# Fitting a Helical Minibinder to a Palmitoyl-Protein Hydrolase

A serine is the landmark of this site, sitting in a loop within the Gly-X-Ser-X-Gly motif typical of serine hydrolases. It belongs to our target, a palmitoyl-protein hydrolase from Hymenoptera, and facing it is an 81-residue minibinder. All structures and outcomes here are computed predictions, with no experimental measurement behind them.

Here is the target: MTRLPKIDIVSATKRHSASLFLFHGSGSAGNNFKEWIDILNREELKFPHIKIIYPTAPLLPYTPNNGMPSHVWFDRKGISIDASEDNESINSICTTVTEFIDKEISNGISSDRIVVGGFSMGGALSLYLSYKYKLSLAGCCVMSSFLNKNSLIYENLQKNPNIRTPPLLQFHGIEDTLIPIQWGRESYNNLIKLGVIAQFIPLDNVDHELGDNQIQFFKKWLLNILPEK

And here is the starting binder: SDPIQAMQLVHMVIDMHEQGRDEQITRFLRRKGFTDGEPAEARRLVGEYADAMRAGDDRAAARAIRALFDHLLAVVRRINS

Predicted starting complex, target first:
């Protein structure tokens, strides 16, 4: 059941041997996130060997915006680390996105050559995919996001304490007025206690946004995880 | 650069609007140096964008987000001049 309204793709410029999924924040779209990344990168983000996939979230009723339909990956009770997760909507979107990841695998791209990442809500989606639904992924990049204190991710990792997990790169603006950095740092700390190999990069003078040099750090990390073959 | 700063503001304003935090948009933009009707225009444009996205009207959504970016860029350029 494919429920994503649109997918924007940047093809590998040479032989496609790896794939990157990038998930936008609430209310945005794949093409908007692509444009944001490209502007920060000062040219279109592209690689000889990595296909980049920017899906747009389905239109869902969104509780924090008074139930108004919004392009969001899943619903939330509220924007707080103390809120409970909406497990039904999280499971639904992760099932849908996993089908797209499985399609990449069926087309010849091993799961250990697929990275997921995202901004804000898209970062949280990336965490659910990497640490509950598709532990075989090559890596996870999270930008300005957090997990609720009782996240289903923590329960999943506790059940399997010796399982291999994707490495995590996590960025957070120090001046984030929407998602306090403390929420991101708490999520990071909980994940490393559960065995995730991770880096946490605080961004000085950055609000709920991407930092100027963030994309260059991400590109270096990505190429280390997904080297050209 | 000014276009990078303006695009950052586009995404922050969209995210705040989608969280039901329109009053926060005004305060946030004033902290960035926006004055007069500049925050209200940004709120109007993000509302148009969100309405167009909700309606599936791609052309209207593209016009609204371009207008929002252009407005934010113009103000950023004034502030940084």

Each variant makes one substitution in the best design so far, the incumbent, and is compared with it.

## Around Leu178, Trp36 and Ser26 of the target

We begin in the binder's second helix, with Gln24 to Tyr. Predicted binding is essentially unchanged. Glutamine only grazes the target's Thr177 and Leu178, and the larger ring grazes Thr177 alone. Binder Arg21 and Ile65 lose contacts at no evident cost, and the starting design stays.

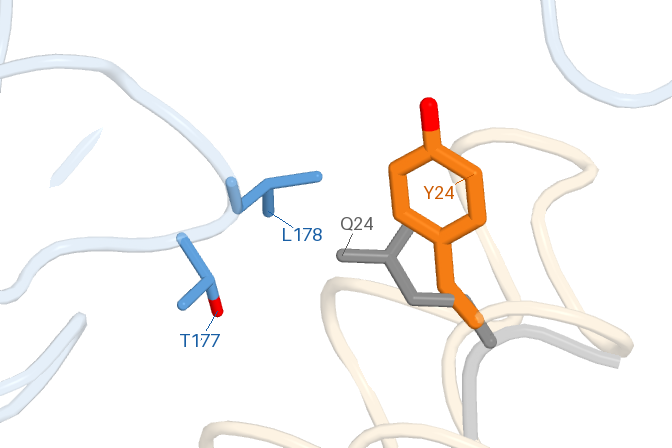
Gln24 to Tyr beside Thr177 and Leu178, with the old side chain gray, the new one orange and target residues blue. In every panel, a dashed line is a polar contact in that particular model; some don't hold up in repeat predictions, and the text doesn't count them.

In the first helix, His11 to Phe makes the modelled interface deteriorate sharply. Histidine lies against the target's Asn32 and Trp36 and hydrogen-bonds to the Asn32 backbone. Phenylalanine cannot form that bond, which may explain the loss, though the variant yields no reliable pose to inspect.

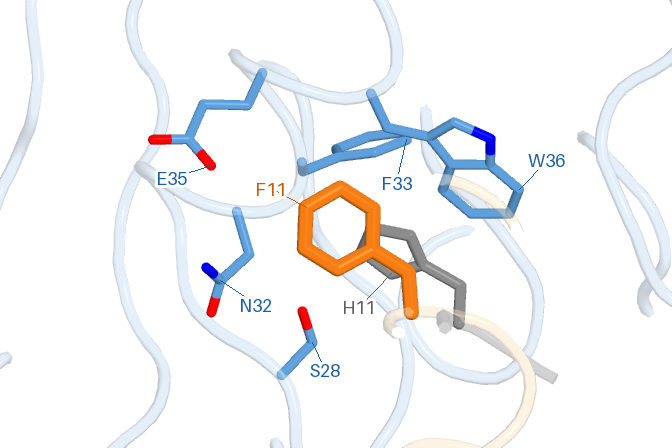
His11 to Phe, with target Asn32, Phe33 and Trp36.

Further along that helix, Glu18 to Ala makes computed binding go up substantially. Glutamate touches the target's Ser26 and Gly27 and hydrogen-bonds to Ser70, whereas alanine keeps only Ser26. Amid other shifts, binder Ile14 reaches target Ser28, and the backbone of binder Gly20 bonds to target Asn65. Perhaps confining a charged side chain here costs more than its hydrogen bond repays. This variant becomes the incumbent.

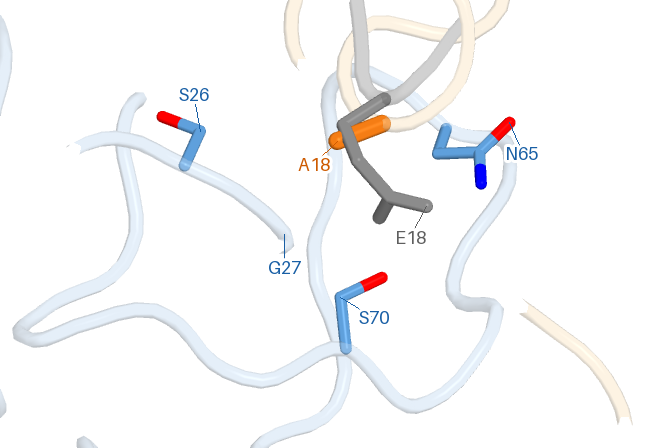
Glu18 to Ala, with target Ser26, Gly27 and Ser70.

## The target's helical flank

In the binder's third helix, Tyr49 to Trp leaves predicted binding about level. Tyrosine hydrogen-bonds to target Asn32 and the backbone of Gly27, while tryptophan merely brushes them. Those bonds seem to contribute little overall, but with no gain, tyrosine stays.

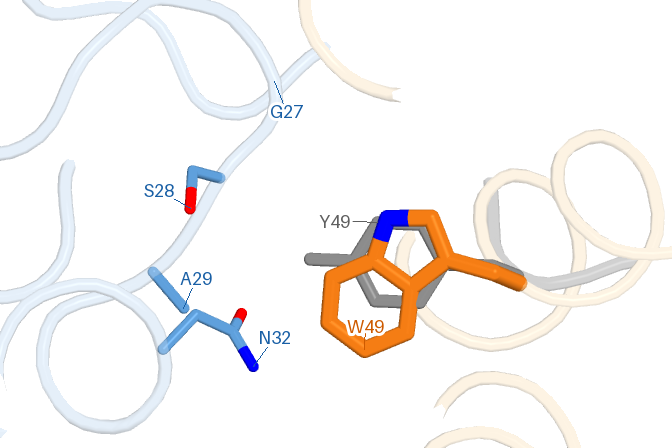
Tyr49 to Trp, with target Gly27 and Asn32.

Ile4 to Met, near the start of the first helix, is inferior by the score. Isoleucine only skims the target here, while methionine settles against its Ile39, Leu40 and Arg42. Elsewhere, contacts come and go, and the bond from binder Gly20 is lost. The contacts offer no clear explanation, and we keep isoleucine.

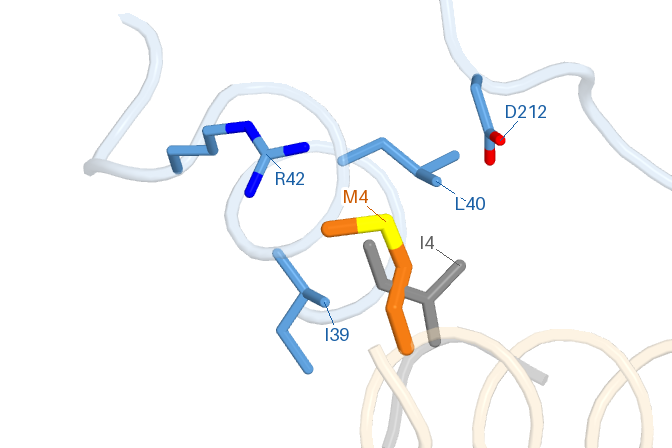
Ile4 to Met, with target Ile39, Leu40 and Arg42.

## The serine pocket and neighboring loops

Now take Asp15 to Pro, in the first helix. Predicted binding is greatly reduced. Aspartate hydrogen-bonds to the target's Ser120, our landmark, and to His208, while resting on Leu178. Proline removes those bonding groups and may also distort the helix. The variant cannot be placed with confidence.

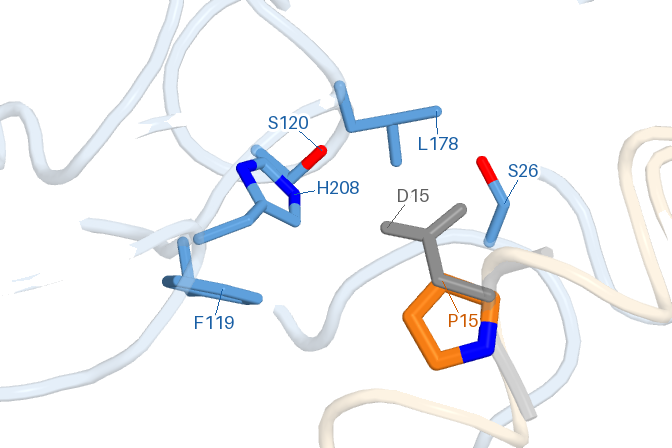
Asp15 to Pro, with target Ser120, Leu178 and His208.

With Asp15 to Asn, computed binding goes down steeply, again without a dependable pose. Asparagine has nearly the shape of aspartate but is neutral. The inference is that the target's Ser120 and His208 favor the carboxylate itself, a strong hydrogen-bond acceptor.

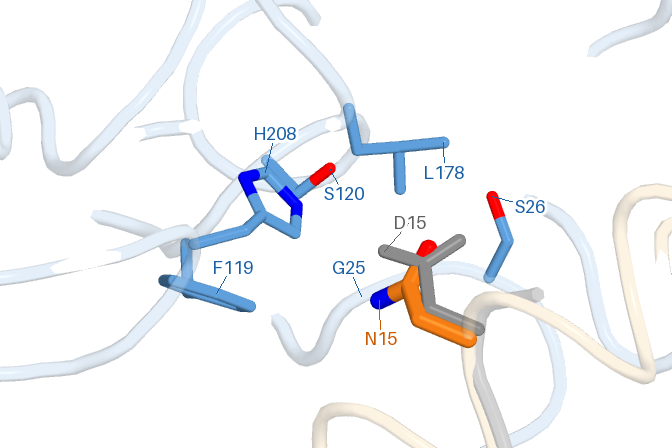
Asp15 to Asn, with target Ser26, Ser120 and His208.

Asp15 to Lys is predicted to impair binding severely. A long, positive hydrogen-bond donor replaces a short, negative acceptor, and no trustworthy pose results. Loss of the carboxylate is the simplest explanation common to all three replacements, and the incumbent retains Asp15.

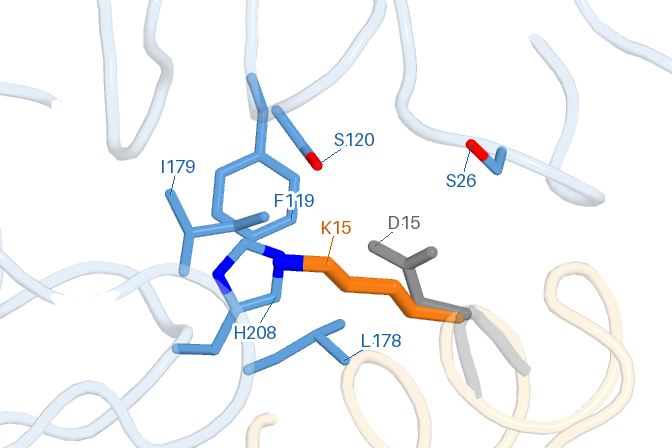
Asp15 to Lys, laid onto the earlier design's pose, with target Ser120, Leu178 and His208.

One helical turn on, we have Gln19 to Ala, and the modelled interface deteriorates markedly. Glutamine hydrogen-bonds to target Ser26 and Tyr62 and lies against Tyr62 and Ile79. Alanine hardly reaches this surface. Losing a polar group among these loops may be the cost, and glutamine stays.

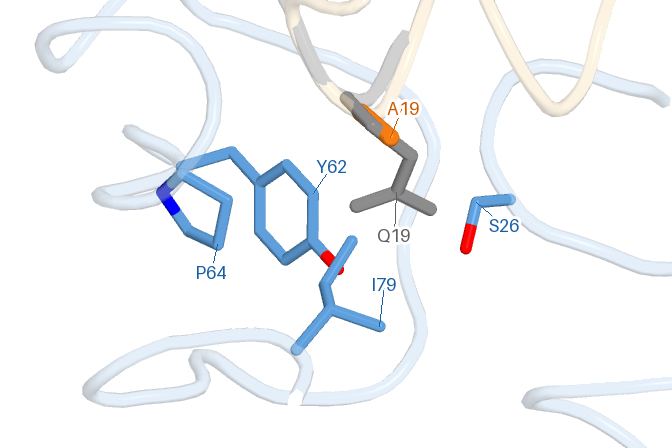
Gln19 to Ala, with target Ser26, Tyr62 and Ile79.

Back in the second helix, Gln24 to Leu is predicted to improve binding. Like glutamine, leucine only grazes target Thr177 and Leu178, so local contacts do not explain the gain. Binder Ile4, Met12 and Asp15 regain contact with target Ile39, Asp207 and His208, respectively, while binder Gly20 and Arg21 lose contacts. Leucine favors helices more than glutamine or tyrosine does, and might subtly reseat the binder. We carry it forward alongside Ala18.

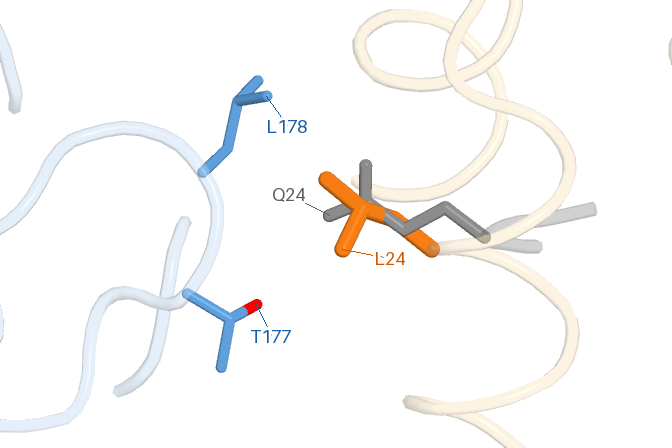
Gln24 to Leu, with target Thr177 and Leu178.

## From Asn32 across Trp36 to Glu209 of the target

Tyr49 to Leu, in the third helix, leaves computed binding about where it was. The hydrogen bonds to target Gly27 and Asn32 disappear, and leucine finds no lasting partner, although binder Met53 now touches target Ser28. As with tryptophan, those bonds look dispensable. The incumbent stands.

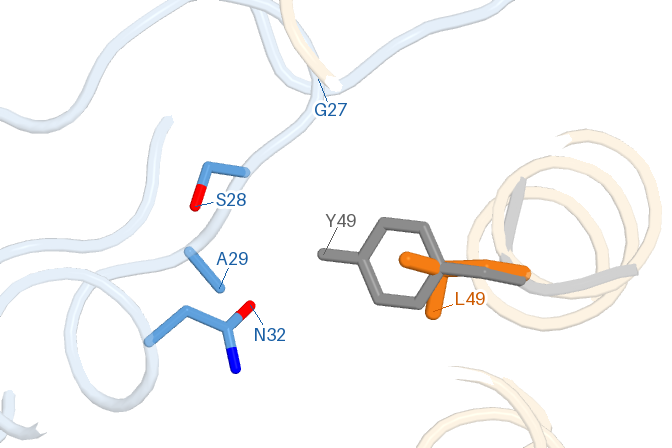
Tyr49 to Leu, with target Gly27, Ser28 and Asn32.

For Met7 to Ile, in the first helix, predicted binding is effectively unchanged. Either side chain covers the target's Trp36 and Ile39, although binder Ile4 slips off Ile39 in the variant. This hydrophobic patch appears to accept either shape, and methionine remains.

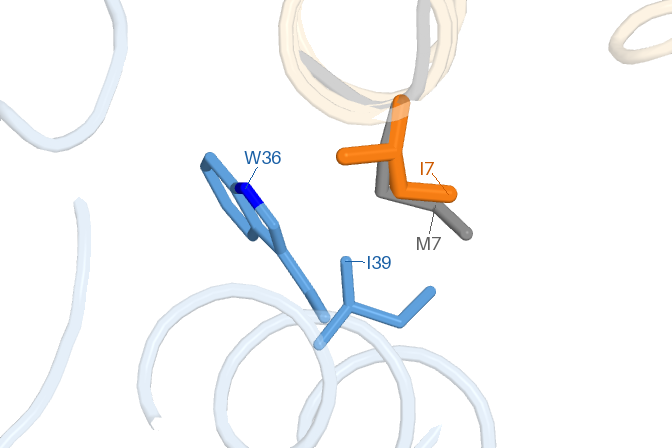
Met7 to Ile, with target Trp36 and Ile39.

Next door, with Gln8 to Asn, the modelled interface improves. Glutamine hydrogen-bonds to target Trp36 and the Leu210 backbone. Asparagine preserves those bonds and adds a bond to Glu209, still resting against that residue while giving up packing against Trp36. The shorter amide plausibly fits these polar partners better. Asn8 joins the incumbent.

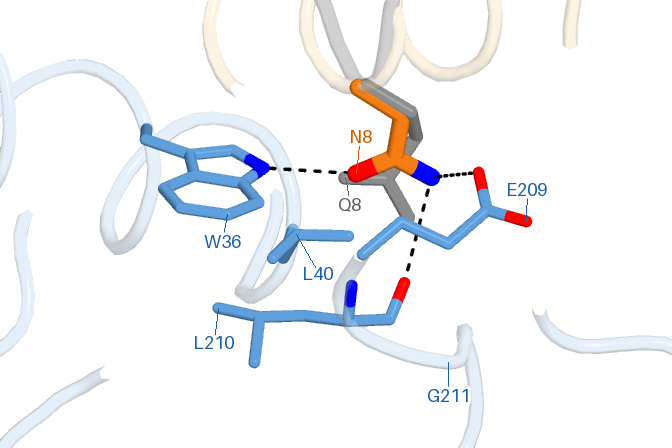
Gln8 to Asn, with target Trp36, Glu209 and Leu210.

## The target surface around His71 and Tyr62

Met53 to Phe, in the third helix, is comparable by the score. Methionine leans on target His71, and the ring extends that contact to Ser28 and Ala29. Covering more surface brings no evident benefit, so methionine stays.

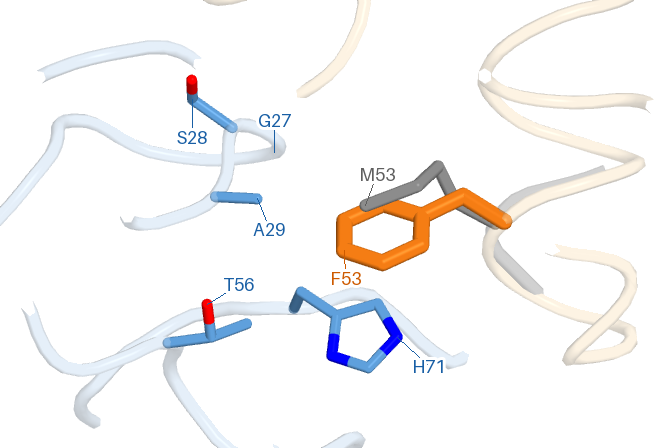
Met53 to Phe, with target Ser28, Ala29 and His71.

Returning to the first helix, Gln19 to Asn leaves predicted binding much the same. The shorter amide still bonds to target Tyr62 and touches Ile79, but lets go of Ser26 and Leu178. Binder Asp15 picks up a hydrogen bond to Ser26, which may compensate. We keep glutamine.

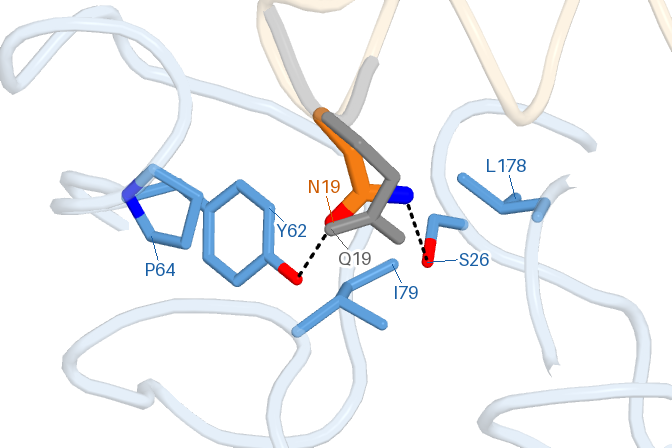
Gln19 to Asn, with target Ser26, Tyr62 and Ile79.

With Ala18 to Val, computed binding holds roughly steady. Valine reaches beyond target Ser26 to Gly27 and Tyr62, while binder Ile14 loses target Ser28. This fits the idea that the position suits a compact, uncharged side chain. Alanine remains.

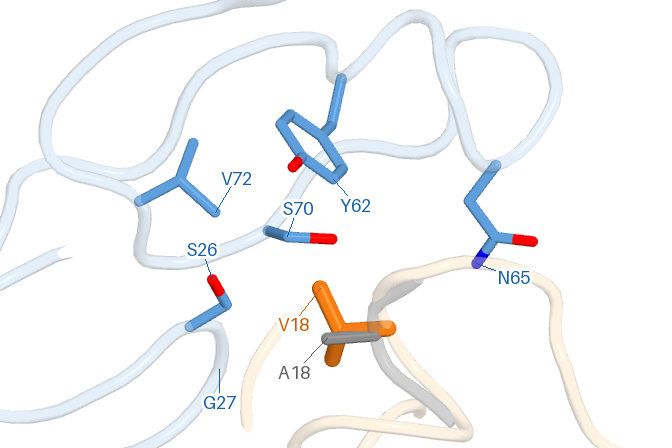
Ala18 to Val, with target Ser26, Gly27 and Tyr62.

Gln19 to Ser is about equal to the incumbent by the score, and is not adopted. Serine loses glutamine's hydrogen bonds and only brushes the target around Tyr62 and Ile79, much as alanine does. Contacts therefore cannot explain why alanine fares so much worse. Polarity may matter, but serine is also tested with Leu24 and Asn8 in place, which could make the binder more forgiving.

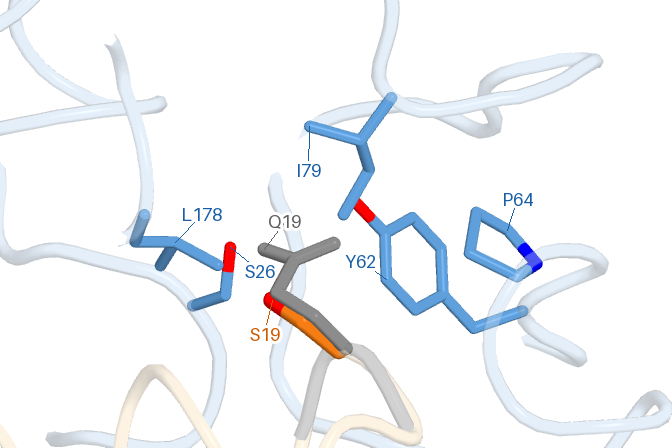
Gln19 to Ser, with target Tyr62, Pro64 and Ile79.

## The whole interface

The best design combines Glu18 to Ala, Gln24 to Leu and Gln8 to Asn. Its predicted binding is greatly improved over the start, and its interface is modelled with confidence.

Here is its sequence: SDPIQAMNLVHMVIDMHAQGRDELITRFLRRKGFTDGEPAEARRLVGEYADAMRAGDDRAAARAIRALFDHLLAVVRRINS

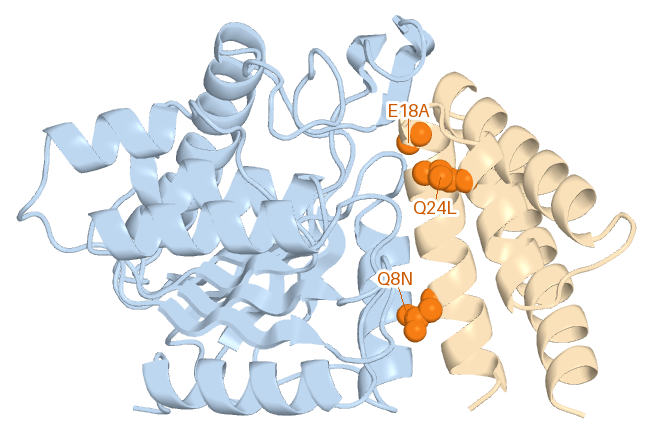
The final complex, with the target pale blue, the binder pale orange and side chains that differ from the start as orange spheres.

So what does this target want? The predictions favor an interface carried by the binder's first helix, with aspartate at position 15 facing target Ser120 and His208, and histidine at 11 meeting target Asn32 and Trp36. They also favor a short amide at 8, a compact nonpolar residue at 18 and, more tentatively, a polar one at 19. In the second helix they prefer leucine at 24. Position 7 accepts either hydrophobic residue examined, and 49 and 53 tolerate the replacements tried.

The same predictions argue against removing the carboxylate at 15, and against phenylalanine at 11, glutamate at 18, alanine at 19 or methionine at 4. Across these variants, they reward matching the target's local chemistry more than simply touching more of its surface.